# Mutational analysis of an antibody Fv against a Paracoccaceae acyl carrier protein

Target, an acyl carrier protein from Paracoccaceae: MPEVEHTLRNLTAKILSVESDRISREASFAEGLGIDSLDSVELQMAYEEAFEIEITDSDAGRLVTFGQAVDHVRSLLAAQGPSSPEGEERTAA

Starting Fv, numbered sequentially along each chain: VH: EVQLVESGAEVKKPGSSVKVSCMASGGSSDKSLFSWVRQAPGQGLEWMGGIIRSKDLTNYAQKFQGRVTITADASTSTVYMELSSLRSEDTAVYYCARYRPRYTQPSTVATEAVWGQGTTVTVSS VL: QSALTQPASLSGSPGQSITISCSGSSSNIGGFYGVSWYQQHPGKAPKLIIYDDSKRPSGVSDRLSGSKSGTTASLTISGLQAEDEADYYCSSHASFLNFVFGGGTKLTVL

In silico complex, binder last:
Amino acid sequence: MPEVEHTLRNLTAKILSVESDRISREASFAEGLGIDSLDSVELQMAYEEAFEIEITDSDAGRLVTFGQAVDHVRSLLAAQGPSSPEGEERTAA
Amino acid sequence: EVQLVESGAEVKKPGSSVKVSCMASGGSSDKSLFSWVRQAPGQGLEWMGGIIRSKDLTNYAQKFQGRVTITADASTSTVYMELSSLRSEDTAVYYCARYRPRYTQPSTVATEAVWGQGTTVTVSS
Amino acid sequence: QSALTQPASLSGSPGQSITISCSGSSSNIGGFYGVSWYQQHPGKAPKLIIYDDSKRPSGVSDRLSGSKSGTTASLTISGLQAEDEADYYCSSHASFLNFVFGGGTKLTVL
């Protein structure tokens, strides 16, 4: 669980070129972090790739804050069961 | 292995349009991104635009804005590039390239691209 | 006008090592996206030889190596052979859906 939030914060900081301490759970993507539609798609794809999950466009549209995105990813991983990448993420890299 | 197969060579008159296809034989993830790159005779590689197929989201180089349209057909794993108002300067080999970004820790996004064989478009008066 | 700067041409003798430079900015080579290198023989499509700054695709000789420092990427070819005579292009993203290319380097093996 802690690795999910840490991983997502690092990806978000790098993609948006902002300091990671600017990405609180309460930070809004549009208003607080100023993302545009291309940023939004890139973030969605990066989150999906990092955890081998699918975030539907409908669900992505409801994720207003970083904390909501973290919670959603955790929820998706929990629904996939023990073979999920939570403890198995591509460590051989 | 994914291979990209592009449509055949074209000879066009100035002022017309050309539509080049790029099919991912062996299938392609709908998370794949495609770019179109051209190379005029004796010249370097020039990025024209790209598409995120799953989102139908495009981005075009400023030079081609308004003349290029990139589209995709998910049912056939095919991406298209249409260039309008052709001029002799548009004579080139047109390549499609496919990539799927891999977000590696700690440092970079890895982009391992696969290229099509190229489509020669000749614009002559 | 290329966003990335490469020497227009280089030459070397069989068995030597040569290094091709590729200079950009913090918005491309110095950024989050890895640098790629392409080799292009006459009449052929570009072939990816290096990605993610230093990784080789399967089937690419270990004589070819890539590195990056700051806003400059480098491709080193050791043990030059006649088959290395080709055009070489570096590339990077300028944004998620925007590639930039160097102007290319013509390598001649004498």

All structures here are modeled, and every effect on binding is a prediction rather than a measurement.

## CDR-H2 and CDR-H3

Step 1 combines VH Lys55→Asn and Leu57→Tyr in CDR-H2, and is predicted to diminish binding sharply. In the starting design, Lys55 forms a salt bridge with target Asp57 and touches Val41, while Leu57 rests against target Leu38 and Val41. The mutant cannot be placed reliably, so neither the lost charge nor the bulkier ring can be singled out.

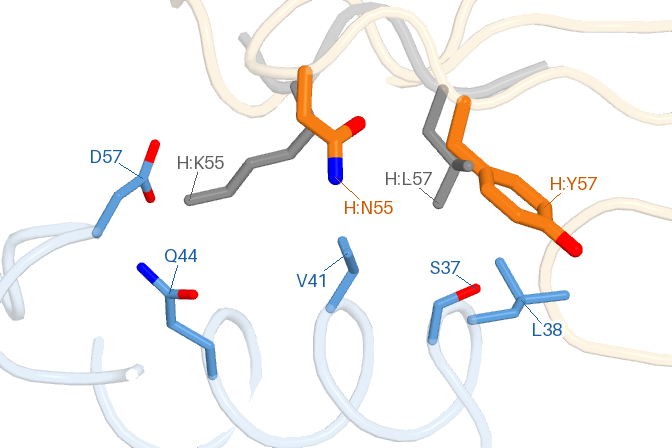
VH Lys55→Asn and Leu57→Tyr near target Leu38, Val41 and Asp57, with old side chains gray, new ones orange and target residues blue. Only one of the repeated predictions is pictured each time, with dashes for its possible hydrogen bonds; the text follows the consensus of the predictions, so the two can differ.

Step 2, VH Thr108→Ile in CDR-H3, is expected to give a weaker binder. Threonine has no consistent partner, and isoleucine reaches target Ile15. However, VH Ile52 loses target Val41, suggesting that the new hydrophobic contact comes at a cost elsewhere.

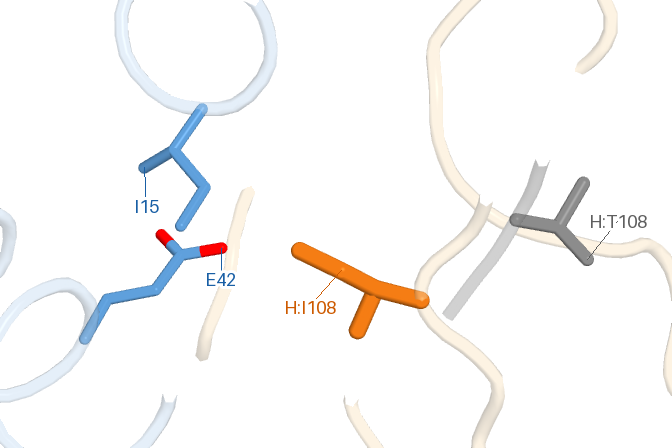
VH Thr108→Ile near target Ile15 and Glu42, with the old binder superposed on the new pose.

In step 3, VH Arg102→Val is predicted to be deleterious. Valine cannot replace this CDR-H3 arginine's salt bridge to target Glu49, and a new contact between VL Phe32 and target Leu11 apparently does not compensate.

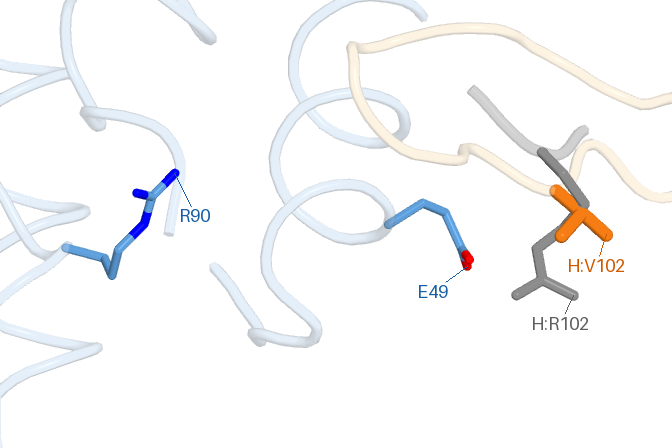
VH Arg102→Val near target Glu49 and Arg90.

Step 4, VH Gln105→Pro, is inferior by the score. Glutamine only grazes target Thr7, and proline has no lasting contact. VH Ile52 also loses target Val41 and VL Phe96 loses target Leu38, so proline's backbone constraint may alter how the Fv sits.

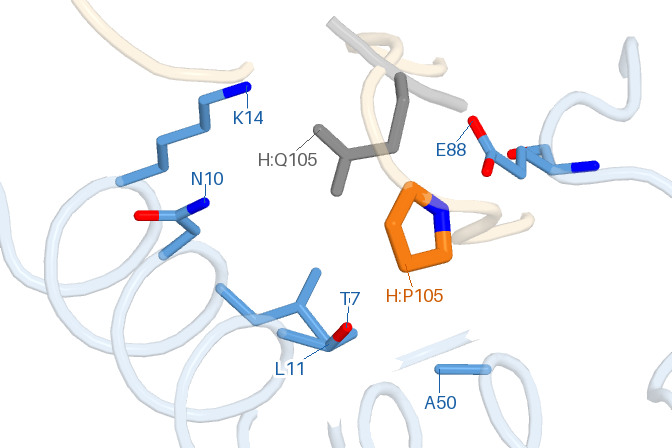
VH Gln105→Pro near target Thr7, Asn10 and Ala50.

## Aromatic and aliphatic side chains of both chains

Step 5 pairs VH Tyr103→Phe with VL Phe96→Ile in CDR-L3, and is predicted to diminish binding. Without its hydroxyl, VH residue 103 keeps target Ala46 and Glu49 but trades Leu11 for Met45. VL Ile96 meets the same target residues as phenylalanine: Leu38, Glu42 and Met45. Either mutation could be responsible.

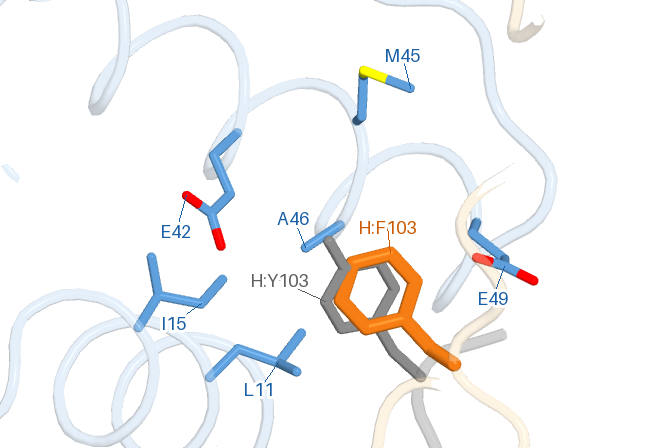
VH Tyr103→Phe near target Leu11, Met45, Ala46 and Glu49.

With VL Phe96→Arg alone, step 6 is expected to be a much weaker binder. No trustworthy pose emerges. Although target Glu42 is nearby, a flexible charged side chain probably suits the nonpolar surfaces of Leu38 and Met45 poorly.

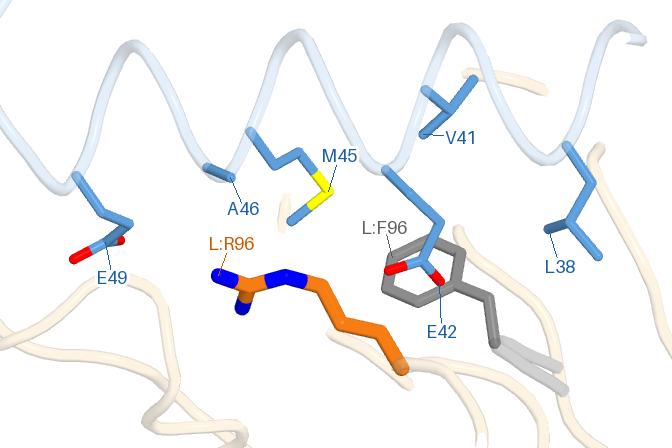
VL Phe96→Arg near target Leu38, Glu42 and Met45.

Step 7 introduces VH Ile52→Phe and VL Leu97→Phe, a pair predicted to be deleterious. VH Phe52 keeps target Val41 and adds Met45, which VH Tyr103 also reaches, while VL Phe97 retains target Leu38. But VH Arg102 loses its salt bridge and VL Phe96 loses target Leu38, suggesting that the added bulk displaces existing contacts.

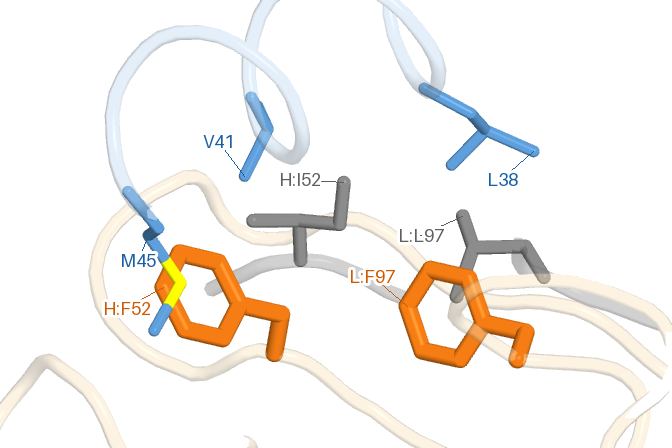
VH Ile52→Phe and VL Leu97→Phe near target Leu38, Val41 and Met45.

Step 8, VL Phe32→Met in CDR-L1, is inferior by the score. Both side chains lie against target Lys14 and Ile15, though a rigid ring may cover them better. Elsewhere, VH Tyr103 gains target Ala50 and VL Phe96 loses target Leu38.

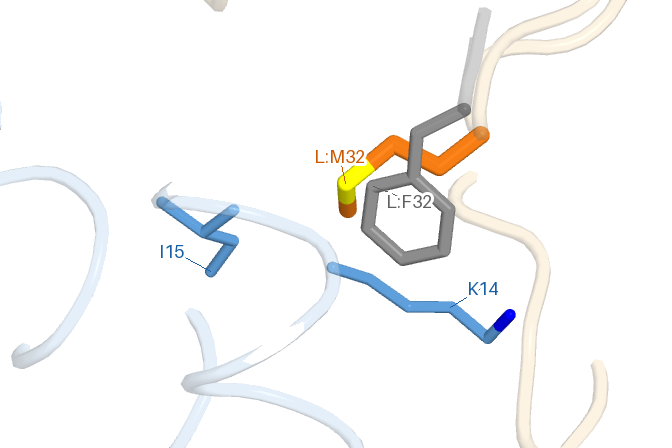
VL Phe32→Met near target Lys14 and Ile15.

## The VH loops

In step 9, VH Arg102→Thr is predicted to diminish binding. Threonine only brushes target Glu49, and VH Ile52 loses target Val41. Both a polar and a nonpolar replacement have now fallen short, pointing to arginine's charge and reach as the useful features.

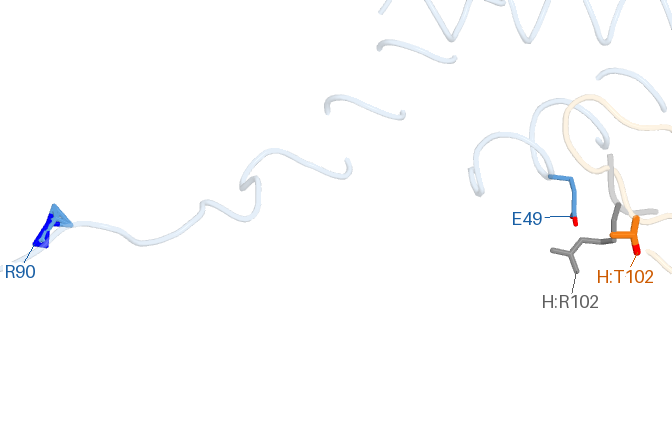
VH Arg102→Thr near target Glu49 and Arg90.

Step 10, VH Leu33→Pro in CDR-H1, is expected to yield a weaker binder. Both residues make only marginal contact with target Met45, and VH Pro101 gains a contact there. The contacts do not explain the decline.

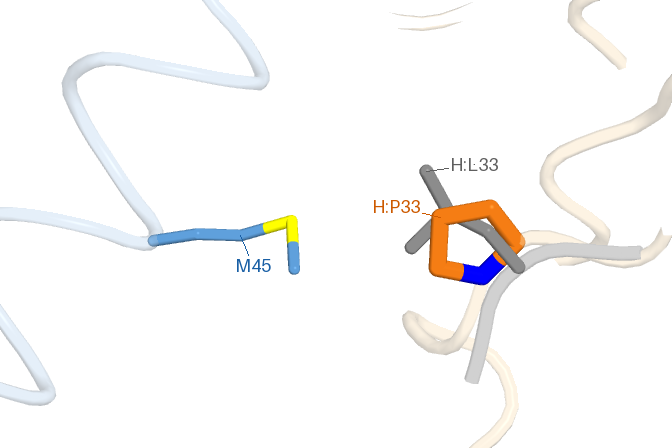
VH Leu33→Pro near target Met45.

Step 11 combines VH Pro106→Asp and Ser107→Asn in CDR-H3, and is predicted to boost binding. Residue 106 gives up its backbone hydrogen bond to target Lys14 and makes no persistent contact. Where serine merely grazed Lys14, Asn107 lies against target Asn10, Leu11 and Lys14. It hydrogen-bonds to the Leu11 backbone and, through its own backbone, to Lys14.

VH Tyr103 also gains target Met45, and VH Gln105 gains target Thr7 and Ala50. The longer amide and the removal of proline may both help the loop fit this helix, but neither is tested alone. The double mutant becomes the incumbent.

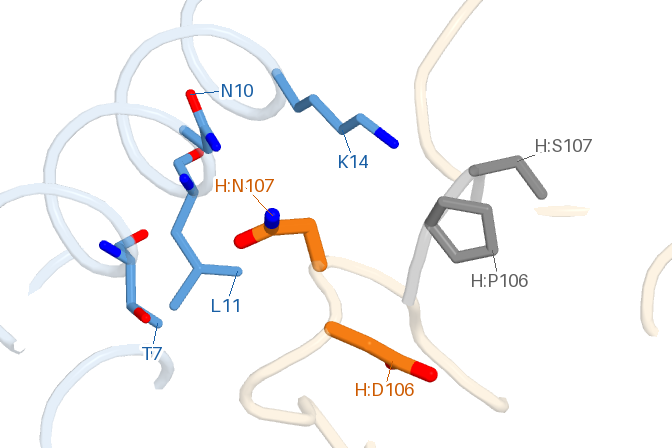
VH Pro106→Asp and Ser107→Asn near target Asn10, Leu11 and Lys14, with the old binder superposed on the new pose.

Added to that design in step 12, VH Ile52→Leu is predicted to be beneficial. Leucine makes less contact with target Val41, but VL Phe96 now reaches Val41 and forms a backbone hydrogen bond to target Glu42. Moving the side-chain branch may let CDR-L3 settle closer. Leu52 is carried forward in the new incumbent.

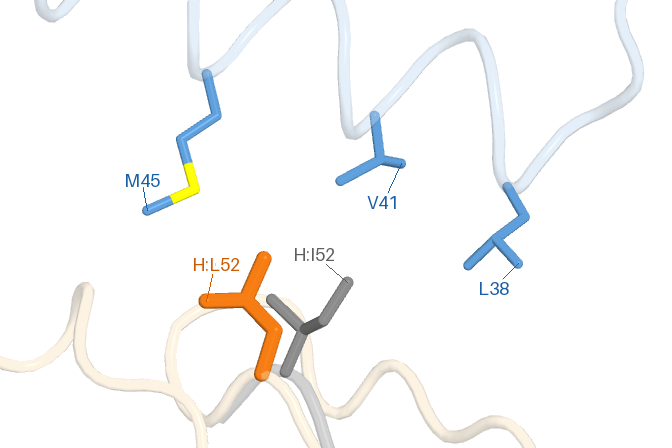
VH Ile52→Leu near target Leu38, Val41 and Met45.

## CDR-H3 and the VL loops

Step 13, VH Pro101→Ile with VL Phe32→Pro, is inferior to the incumbent by the score. VH residue 101 loses target Met45, and VL residue 32 loses target Leu11 and Ile15, keeping only Lys14. The pose shifts: VH Tyr103 gains target Ile15 and Glu42, but VH Gln105 loses target Phe51, and VH Asn107 loses target Asn10 and its bond to Lys14. Either loss of hydrophobic cover could drive this rearrangement.

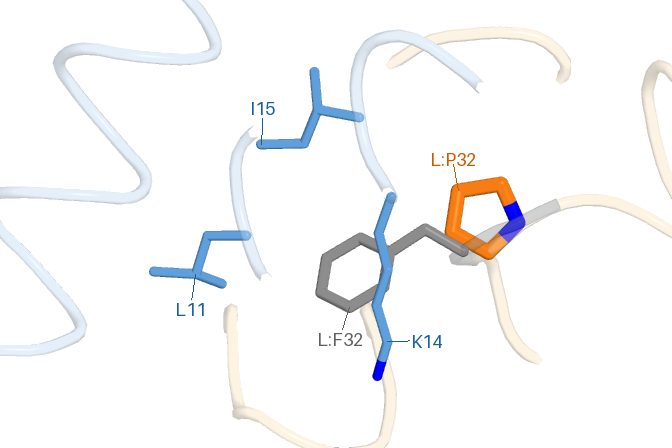
VL Phe32→Pro near target Leu11, Lys14 and Ile15.

In step 14, VH Tyr99→Leu is predicted to diminish binding greatly. Neither residue engages the target consistently. VH Tyr103 gains a hydrogen bond to target Glu42, while VL Phe96 loses its own and VL Leu97 loses target Leu38. Tyr99 may therefore support the loops from the base of CDR-H3.

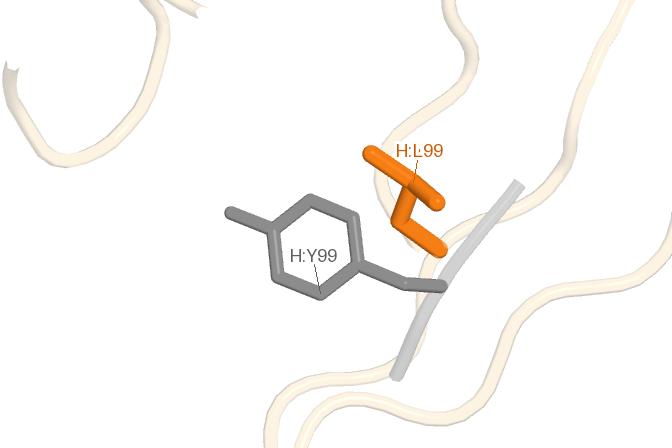
VH Tyr99→Leu, with no target residue close enough to be drawn.

Step 15 joins VH Pro101→Arg and Tyr103→Val, and is expected to give a far weaker binder. Arg101 keeps target Met45 and forms a salt bridge to Glu49, but VH Arg100 loses its bridge to that residue. Val103 loses Met45, keeps target Ala46 and Glu49, and adds a backbone hydrogen bond to Glu49. The pose moves, and VH Asn107 loses target Asn10 and its bond to Lys14. The pair seems to swap one salt bridge for another while unsettling the loop.

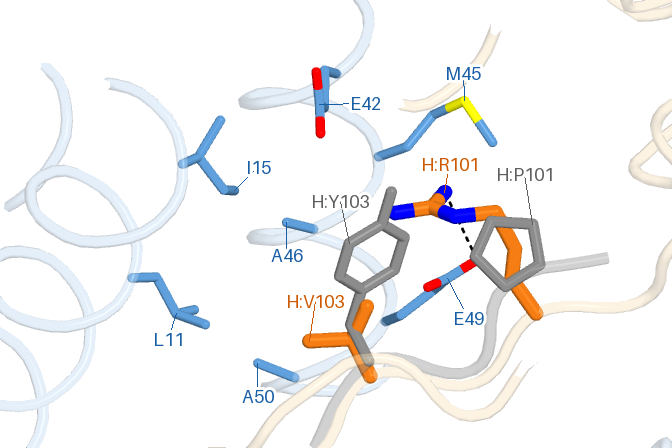
VH Pro101→Arg and Tyr103→Val near target Met45, Ala46 and Glu49.

Step 16, VL Phe96→Met, is predicted to be deleterious. Methionine keeps target Leu38, Glu42 and Met45, but loses Val41 and the backbone bond to Glu42. VH Tyr103 gains a hydrogen bond to Glu42, while VH Asn107 loses target Lys14. Hydrophobicity alone appears insufficient to replace the ring.

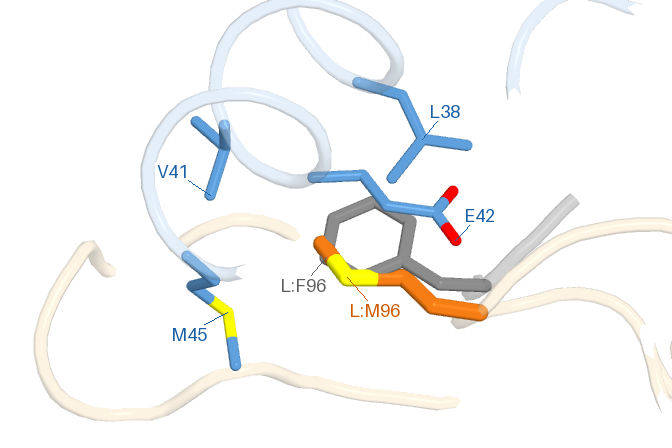
VL Phe96→Met near target Leu38, Val41, Glu42 and Met45.

## What the predictions favor at this interface

The best design is that of step 12, carrying VH Ile52→Leu, Pro106→Asp and Ser107→Asn. It is far superior to the start by the score, and its interface is modeled with confidence.

Final Fv: VH: EVQLVESGAEVKKPGSSVKVSCMASGGSSDKSLFSWVRQAPGQGLEWMGGILRSKDLTNYAQKFQGRVTITADASTSTVYMELSSLRSEDTAVYYCARYRPRYTQDNTVATEAVWGQGTTVTVSS VL: QSALTQPASLSGSPGQSITISCSGSSSNIGGFYGVSWYQQHPGKAPKLIIYDDSKRPSGVSDRLSGSKSGTTASLTISGLQAEDEADYYCSSHASFLNFVFGGGTKLTVL

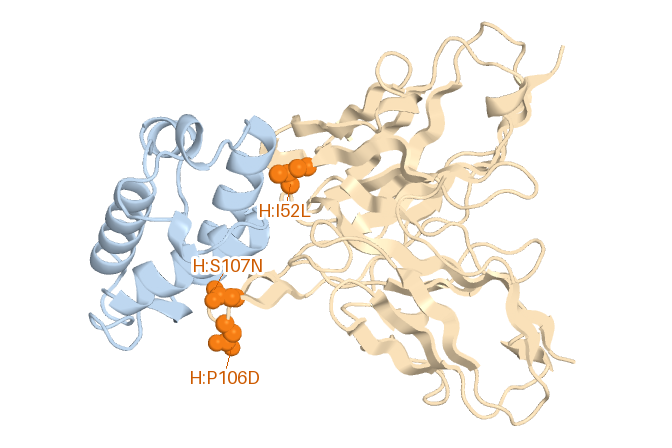
The final complex, with the target pale blue, the binder pale orange and side chains that differ from the start as orange spheres.

The predictions favor nonpolar cover for target Leu38, Val41 and Met45. Phenylalanine at VL 96 spans all three, assisted by leucines at VH 57 and VL 97 and by VH Pro101 and Tyr103. At VH 52, leucine is preferred to isoleucine. A second phenylalanine, at VL 32, covers target Leu11, Lys14 and Ile15.

Polar partners surround these patches: VH Lys55 for target Asp57, VH Arg100 for Glu49, and VL Tyr33 for Glu42. Arginine is also favored at VH 102, although its salt bridge is not among the final contacts. The amide residues VH Gln105 and Asn107, with Asp106 between them, fit along target Thr7, Asn10, Lys14, Ala50 and Phe51.

The models argue against arginine or methionine at VL 96, methionine at VL 32, proline at VH 33 or 105, and leucine in place of VH Tyr99. They also disfavor mutations that add a local contact while dislodging established ones.